Q: Which surface of the target does this binder cover?

A: A mostly helical patch on CSO01_08840, a UPF0303 protein from Actinomycetes. One helix supplies most of it, mixing hydrophobic and acidic side chains, and the end of the chain lies alongside. All structures and outcomes here come from computation, not from experiment.

Q: The target sequence is: MGRTGTAIEPAPVPVAAPAALPATSPPRARHGRPCHDALMSTAHLAEQIAHVEQQEHDLLFRRFTHDDAWQLGCMLVELATERALPVTIDVRRGRQQVFHAARPGTVPDNDRWIERKVRVVERFDASSYLVGLRLHHAGTSLKKFGLPAQEYAAAGGAFPVRIEDAGLVGVVTVSGLSQADDHALVVEAIRAFLA

The starting binder, a nanobody numbered sequentially along its chain, is: QVQLVESGGGSVQAGGSLRLSCAASGNTSRLFAMGWFRQGPGKEREGVASITLKLNKTYYTDSVKGRFTISQDNAKNTIYLQMNSLKPEDTAMYFCAGRINYSAEKLAVEVYDYWGRGTQVTVSS

Modelled complex:
Amino acid sequence: MGRTGTAIEPAPVPVAAPAALPATSPPRARHGRPCHDALMSTAHLAEQIAHVEQQEHDLLFRRFTHDDAWQLGCMLVELATERALPVTIDVRRGRQQVFHAARPGTVPDNDRWIERKVRVVERFDASSYLVGLRLHHAGTSLKKFGLPAQEYAAAGGAFPVRIEDAGLVGVVTVSGLSQADDHALVVEAIRAFLA
Amino acid sequence: QVQLVESGGGSVQAGGSLRLSCAASGNTSRLFAMGWFRQGPGKEREGVASITLKLNKTYYTDSVKGRFTISQDNAKNTIYLQMNSLKPEDTAMYFCAGRINYSAEKLAVEVYDYWGRGTQVTVSS
């Protein structure tokens, strides 16, 4: 919300601007003003989890070359530029960073967010959004797995590149928007790439 | 290598219409965007329209907006330029071009990597 504001120089944005705060307890019950987290109800979370699971099932690559990764990165740059989105874009093939572009309005901390999201995808073989939804639904956190918040972020924006019959071969990541919007932008680009 | 072959040029009276085609062949999977350029008598080559292929996003120079439409047939690796309400000023050799990388300059000649031989369009008064 506050982060999506104007073209002000990004003075120290609150460190907790991303929704990847360490979960020490389940989300609180809401009083007075309704909670604006779209994932508060158990039924809503289950629907979102099923939706993202379907995305990950449907969005399979047949190949993922260096040129494919580059083209996907360029597509994300074009989308972000046309919409004036302050995002950093990262595309990895295996452990190799094939594409990395920081758009105006981003800061070095976005690179740290990308690393933390990528590690979640590599650890759990699922998008960082899906992992976050599953942890929220289960009332638990990455702490249960001994995974420090400085190194892992179960927040949307990193999506697995999977090849049918070969599994996880890369990761496409965006950092700079809300976690739902970061995830949606990556999915939009992947759908267009695969169409 | 990518090869680009234009067709559909010809002569037409002012107010008329023409449709240009450009078929791409070779290593077309590397093409990020394609476009149409034109060079009139005594003028430098200028961008007319372009399309980012996988995003289906289109861009036009101001003088053709509302009159020209770029489109694609992905299955045939072909782009089109539908030219309506043609004017004598539209008389030019029209070139198809292809680009493998992102560029902020959608219609700049300098950012395109592959070129066709061109097809002549002549619009008489």
């Amino acid at each position: 919300m506050g982060r999506t504001g104007t073209a002000i120089e990004p003075a120290p944005v609150p460190v907790a601007a991303p929704a990847a705060l360490p979960a020490t307890s389940p989300p609180r019950a809401r009083h007075g003003r309704p909670c604006h987290d779209a994932l508060m109800s158990t039924a809503h979370l289950a629907e979102q989890i099923a939706h993202v699971e379907q995305q990950e099932h449907d969005l399979l690559f047949r190949r993922f070359t260096h040129d494919d990764a580059w083209q996907l990165g360029c597509m994300l740059v074009e989308l972000a530029t046309e919409r004036a989105l302050p995002v950093t874009i990262d595309v990895r093939r295996g452990r190799q960073q094939v594409f990395h572009a920081a758009r105006p309005g981003t800061v070095p901390d976005n690179d740290r967010w990308i690393e933390r999201k990528v590690r979640v995808v590599e650890r759990f073989d699922a998008s960082s959004y899906l992992v976050g939804l599953r942890l929220h639904h289960a009332g638990t956190s990455l702490k249960k797995f001994g995974l420090p918040a400085q190194e892992y972020a179960a927040a949307g924006g990193a999506f697995p590149v999977r090849i049918e019959d070969a599994g996880l071969v890369g990761v496409v990541t965006v950092s700079g928007l809300s976690q739902a919007d970061d995830h949606a932008l990556v999915v939009e680009a992947i759908r267009a790439f695969l169409a | 290598q990518v090869q680009l072959v234009e067709s559909g040029g010809g002569s037409v009276q002012a107010g008329g219409s023409l449709r240009l085609s450009c078929a791409a062949s070779g290593n077309t999977s590397r093409l990020f965007a394609m476009g149409w350029f034109r060079q009139g008598p005594g003028k430098e080559r200028e961008g007319v329209a372009s399309i980012t292929l996988k995003l289906n996003k289109t861009y036009y120079t101001d003088s053709v907006k509302g009159r020209f439409t770029i489109s694609q047939d992905n299955a045939k690796n072909t782009i089109y330029l539908q030219m309506n309400s043609l004017k004598p000023e539209d008389t030019a050799m029209y070139f198809c071009a292809g680009r493998i990388n992102y560029s902020a300059e959608k219609l700049a000649v300098e950012v395109y990597d592959y070129w066709g031989r061109g097809t002549q369009v002549t619009v008489s008064s």

How do they meet?

A: The binder's CDR1 reaches the target's Asp67, Gln71, Cys74 and Met75. CDR2 covers the target's Met75, Glu78, Leu79, Glu82 and Phe193, while CDR3 meets its Trp70, Cys74, Val77 and Glu78. Each round makes swaps in the current lead, initially this nanobody, and is judged against it.

Q: What do T52I in CDR2 and V109A in CDR3 do?

A: The pair ranks lower. The binder's Thr52 hydrogen-bonds to the target's Glu78, whereas isoleucine lies against that glutamate with no hydroxyl to offer. Binder position 109 makes no lasting contact either way. The lost bond may be the cost, though an indirect effect of Ala109 remains possible.

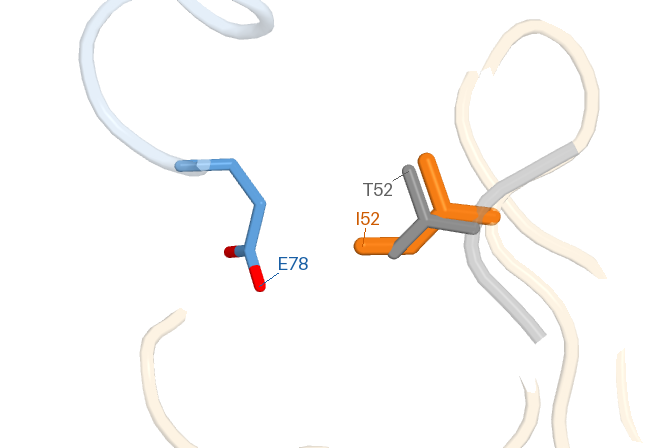
T52I beside the target's Glu78, with the old side chain gray, the new one orange and target residues blue. Only one of the repeated predictions is pictured each time, with dashes for its possible hydrogen bonds; only those that persist from model to model count as bonds in the text.

Q: And S29A in CDR1 with K57V in CDR2?

A: They are predicted to diminish binding. The binder's Ser29 has a backbone hydrogen bond to the target's Gln71, which Ala29 only grazes. Lys57 forms a salt bridge with the target's Glu82, but valine is short and uncharged. Escaping the target's like-charged Arg83 and gaining a hydrogen bond from binder Tyr59 to Glu82 apparently do not compensate.

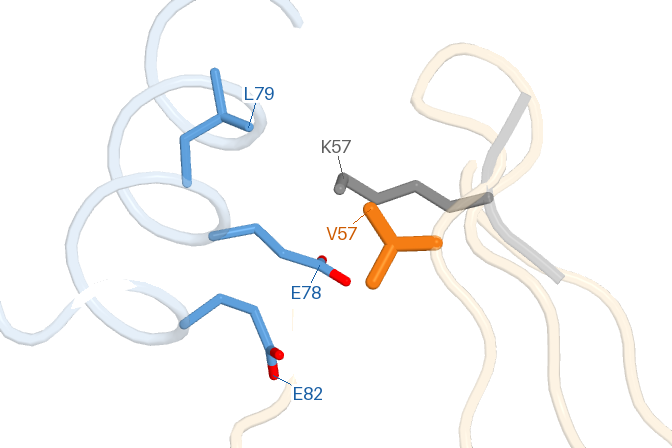
K57V with the target's Glu78, Leu79 and Glu82.

Q: How about R30Y in CDR1, plus K54I and Y59H in CDR2?

A: That combination is computed to be highly unfavorable. Tyr30 rests on the target's Asp67 and bonds to Gln71 through the backbone, but lacks arginine's salt bridge. Ile54 keeps the target's Met75 and Phe193 and adds Ala192, yet loses lysine's hydrogen bond to the Phe193 backbone. The target's Glu78 gains contact with binder Phe32 but loses both Tyr59's hydrogen bond and Lys106's salt bridge. Trading away so much polar pairing probably hurts.

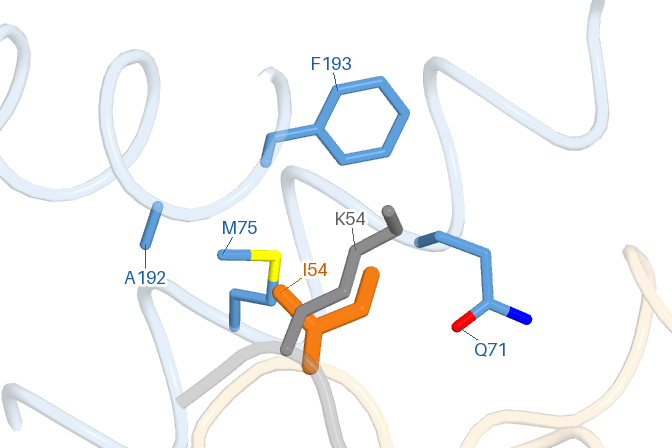
K54I among the target's Gln71, Met75, Ala192 and Phe193.

Q: What happens with Y102D and K106N, both in CDR3?

A: The variant ranks far lower, and the prediction cannot place it reliably. In the current lead, Tyr102 covers the target's Cys74, Val77 and Glu78, and Lys106 pairs with Glu78. The swaps remove a ring and a positive charge while bringing an acid near that glutamate, plausibly causing repulsion.

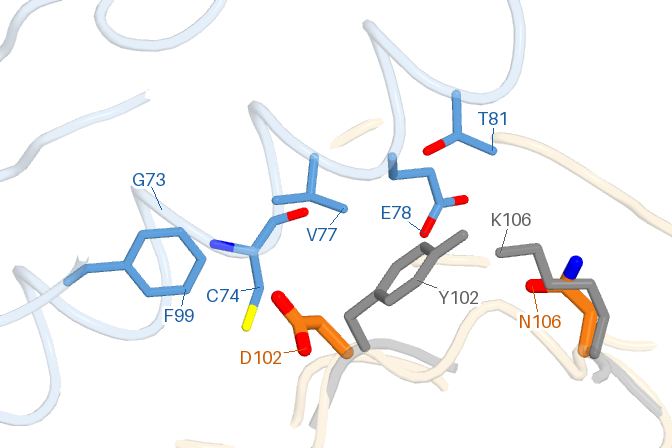
Y102D and K106N laid onto the earlier pose, near the target's Cys74, Val77, Glu78 and Thr81.

Q: What about L55I in CDR2 with Y102L?

A: These are predicted to be strongly deleterious, again with no dependable binding geometry. The binder's Leu55 normally nestles against the target's Met75, Glu78 and Leu79. Isoleucine branches closer to the backbone and may fit poorly there, while Leu102 lacks tyrosine's broad, flat face. Hydrophobicity alone seems insufficient for at least one of these positions.

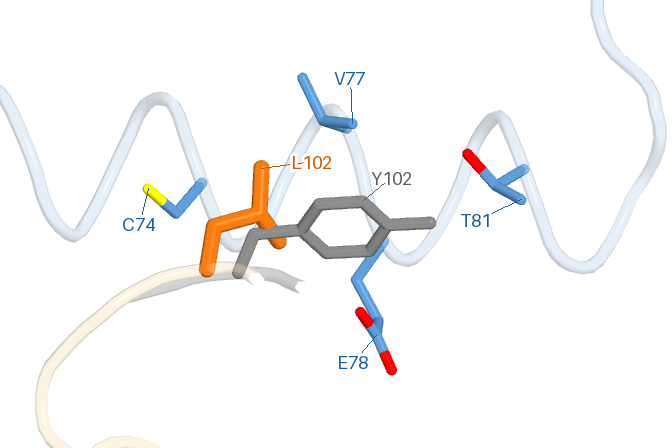
Y102L with the target's Cys74, Val77, Glu78 and Thr81.

Q: How do L31V in CDR1 and Y102W fare?

A: They are predicted to boost binding, and both enter the current lead. Trp102 retains tyrosine's contacts, extends to the target's Thr81 and hydrogen-bonds to Glu78, presumably through its ring NH. Val31, like leucine, just brushes the target's Gln71, so tryptophan is the likelier contributor. The gain comes despite the binder's Arg30 losing its salt bridge and Thr52 losing its bond and close contact with Glu78.

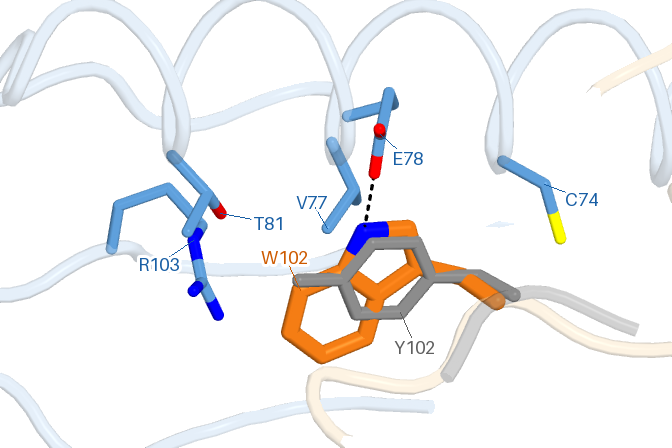
Y102W with the target's Cys74, Val77, Glu78, Thr81 and Arg103.

Q: What comes of R30I and V31L in CDR1, together with W102F?

A: A much lower ranking. Phe102 touches the same target residues as tryptophan but cannot donate a hydrogen bond to Glu78. Ile30 stays against the target's Asp67, while the backbone bond to Gln71 shifts from binder position 30 to Leu31. The missing ring NH is a reasonable suspect, though these swaps are not separated.

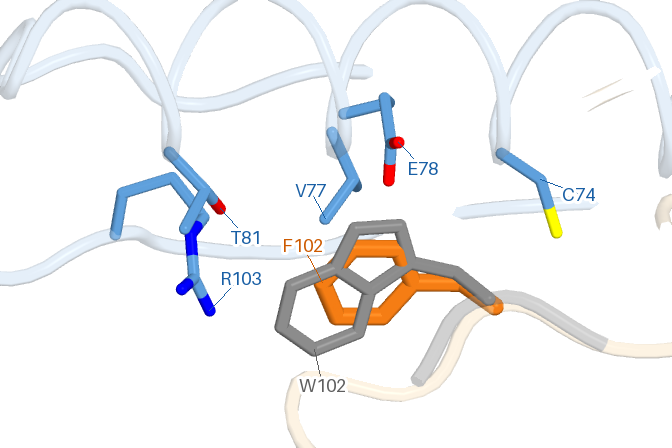
W102F with the target's Cys74, Val77, Glu78, Thr81 and Arg103.

Q: And V31M alongside W102V?

A: This pair is predicted to diminish binding sharply. Of tryptophan's target contacts, little Val102 keeps only Cys74, and the neighboring binder Asn101 loses its hydrogen bond to the target's Trp70. Met31 remains marginal at the target's Gln71. Arg30 regains its salt bridge to the target's Asp67, but that seems a poor exchange for the large ring.

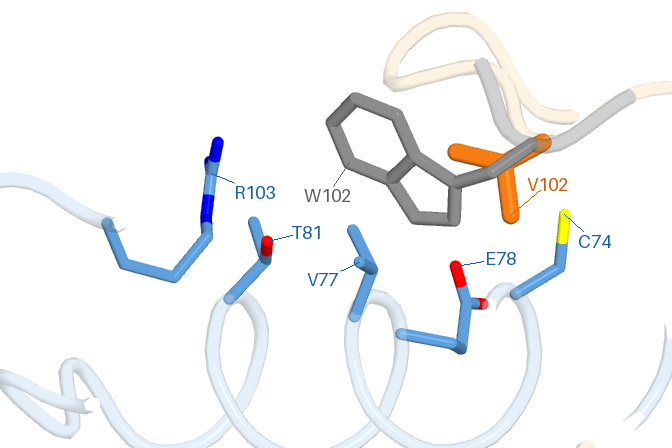
W102V with the target's Cys74, Val77, Glu78, Thr81 and Arg103.

Q: What is the effect of V31S and F32H in CDR1?

A: It is computed to be unfavorable. The binder's Phe32 lies across the target's Gln71, Cys74 and Met75. Histidine keeps the latter two and adds a backbone hydrogen bond to Gln71 and another bond to Glu78, where binder Thr52 also settles closer. Ser31 stays peripheral. Despite the extra bonds, a smaller, polar ring may suit the sulfur-containing side chains less well.

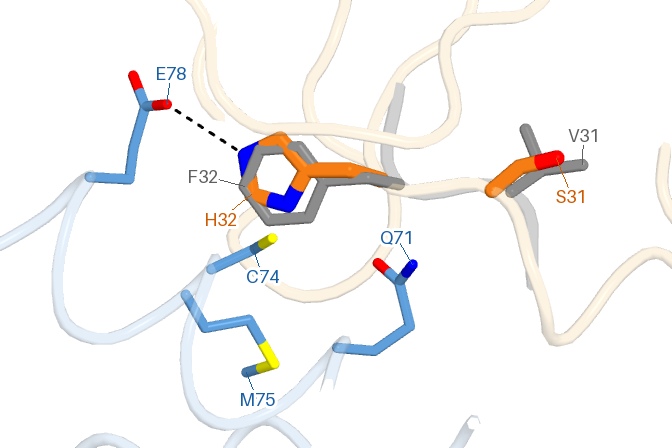
F32H and V31S, with the old binder laid onto the new pose, near the target's Gln71, Cys74, Met75 and Glu78.

Q: How does R30I do when paired with T52V?

A: The pair ranks higher and is carried forward. Ile30 keeps contact with the target's Asp67, though without position 30's backbone bond to Gln71. Val52 sits against the target's Glu78, which Thr52 now scarcely reaches. Both old side chains have already lost their charged or polar pairing in the current lead, which may make hydrophobic replacements affordable. By contrast, T52I removed a working hydrogen bond.

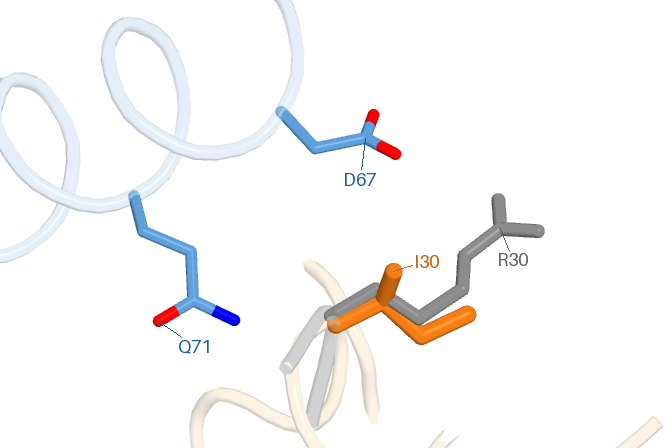
R30I beside the target's Asp67 and Gln71.

Q: What about S29N and V31L in CDR1, with R99A in CDR3?

A: They are predicted to be severely deleterious. Asn29 gives up serine's backbone bond to the target's Gln71 and leans on its Arg63, while Leu31 picks up a backbone bond to Gln71. Binder position 99 has no persistent target contact before or after. These contacts do not explain such a drop; Arg99 might support the loop's shape.

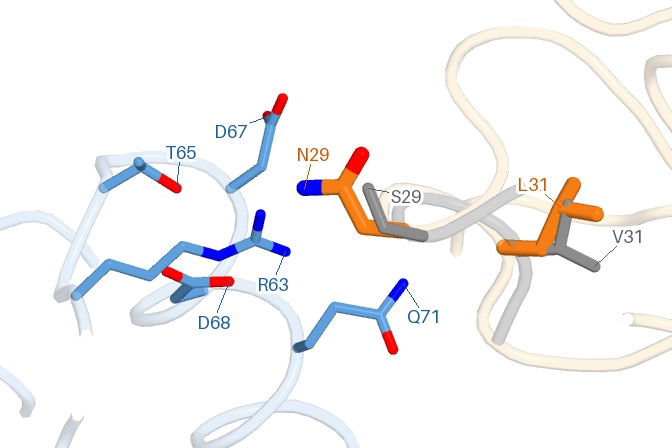
S29N and V31L near the target's Arg63, Asp67, Asp68 and Gln71.

Q: And K54L and L55F in CDR2, with N101L in CDR3?

A: The result is computed to be very unfavorable, and its position on the target is uncertain. Leucines cannot reproduce the side-chain hydrogen bonding available to Lys54 and Asn101, which bond to the target's Phe193 backbone and Trp70, respectively. Phe55 may also crowd the target's Met75 and Leu79. Any of these could contribute.

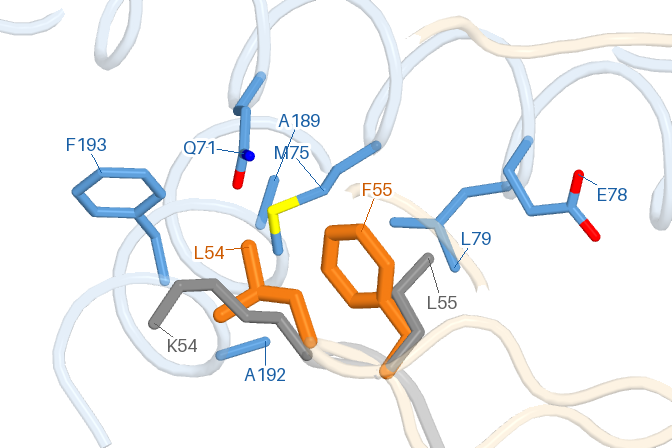
K54L and L55F laid onto the earlier pose, near the target's Met75, Glu78, Leu79 and Phe193.

Q: What does S29N do with I100P and E105K in CDR3?

A: This set is predicted to be beneficial and joins the current lead. Ile100 only skims the target's Trp70, whereas Pro100 makes a backbone hydrogen bond to Gln71, which binder Phe32 now also rests against. Asn29 loses serine's bond and lightly touches the target's Arg63 and Gln71. Position 105 has no stable contact either way. Proline may stiffen the loop, and lysine may complement the acidic surface from a distance, but neither effect is isolated.

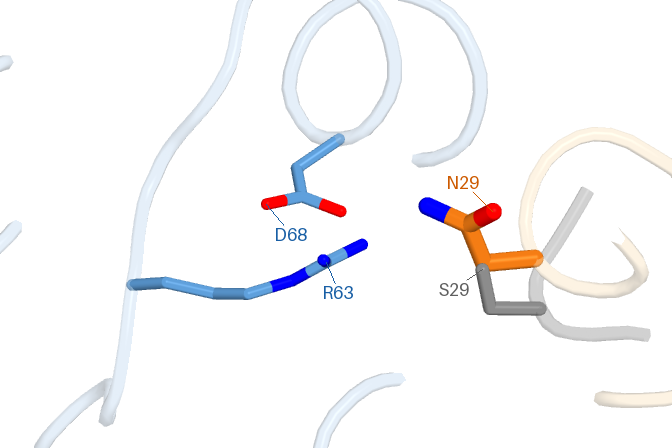
S29N near the target's Arg63 and Asp68.

Q: How do F32Y and K106R compare?

A: They rank lower. Arg106 preserves the salt bridge to the target's Glu78. Tyr32 keeps the target's Cys74 and Met75 and bonds to the Cys74 backbone, but leaves Gln71. Backbone bonds to Gln71 move from the binder's Ile30 and Pro100 to Asn29 and Val31, suggesting that the added hydroxyl may disturb how the loops sit.

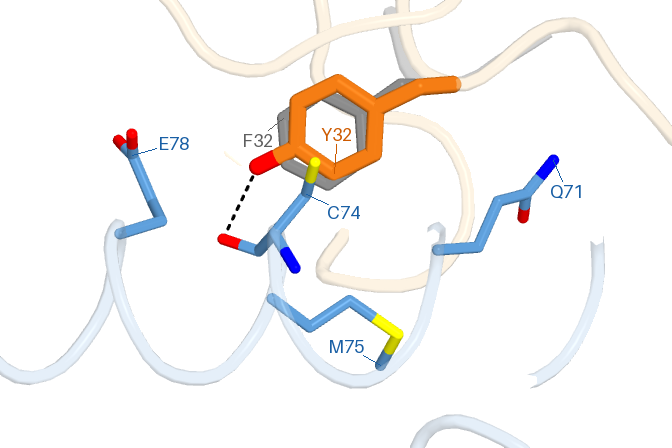
F32Y with the target's Gln71, Cys74, Met75 and Glu78.

Q: What about F32H with D113S in CDR3?

A: Binding is predicted to diminish. His32 stays on the target's Cys74 and Met75 but drops Gln71. It hydrogen-bonds to the target's Glu78 while binder Tyr59 stops doing so, merely exchanging partners. Position 113 makes no consistent contact with either residue in place. As before, histidine seems a poorer match than phenylalanine.

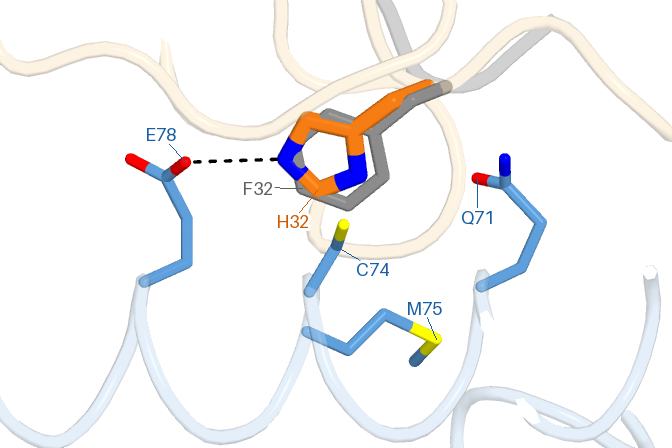
F32H with the target's Gln71, Cys74, Met75 and Glu78.

Q: And F32G with K57R?

A: That variant ranks far lower, with no trustworthy placement on the target. Glycine removes the ring covering the target's Gln71, Cys74 and Met75 and may loosen CDR1. Arginine could in principle retain Lys57's salt bridge to the target's Glu82, so the missing ring is the likelier cause.

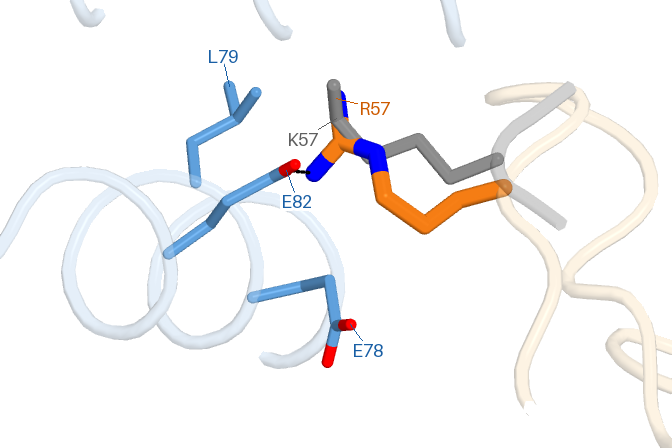
K57R near the target's Glu78, Leu79 and Glu82.

Q: Which design is best overall?

A: The one carrying S29N, R30I, L31V, T52V, I100P, Y102W and E105K. It ranks far higher than the start, with a confidently predicted interface.

Its sequence is: QVQLVESGGGSVQAGGSLRLSCAASGNTNIVFAMGWFRQGPGKEREGVASIVLKLNKTYYTDSVKGRFTISQDNAKNTIYLQMNSLKPEDTAMYFCAGRPNWSAKKLAVEVYDYWGRGTQVTVSS

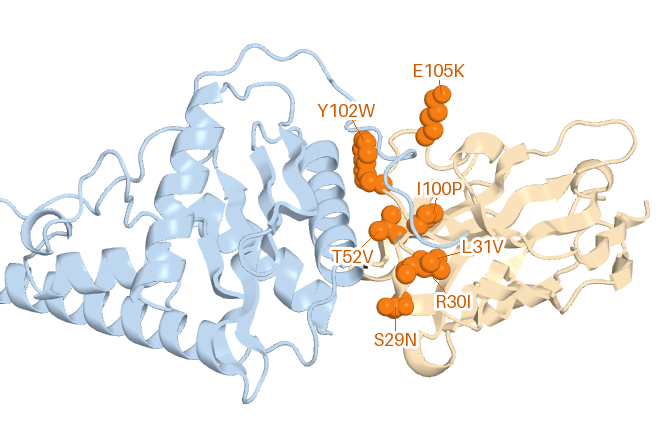
The final complex, with the target pale blue, the binder pale orange and side chains that differ from the start as orange spheres.

Q: What does this target want from a binder?

A: The predictions favor two aromatic anchors: Trp102, covering the target's Cys74, Val77, Glu78 and Thr81 while donating a hydrogen bond, and Phe32, over its Gln71, Cys74 and Met75. Leu55 fits the target's Met75 and Leu79, while Ile30 and Val52 supply compact hydrophobic contacts, and Ile30 and Pro100 make backbone bonds to its Gln71.

Around these, the favored design keeps polar partners: Lys57 for the target's Glu82, Lys106 and Tyr59 for its Glu78, Lys54 for its Phe193 backbone and Asn101 for its Trp70. Since the swaps come in groups, individual roles remain inferences. The predictions argue against shrinking either anchor, making position 32 polar, bringing an acid near the target's Glu78, or replacing well-paired polar side chains with hydrophobic ones.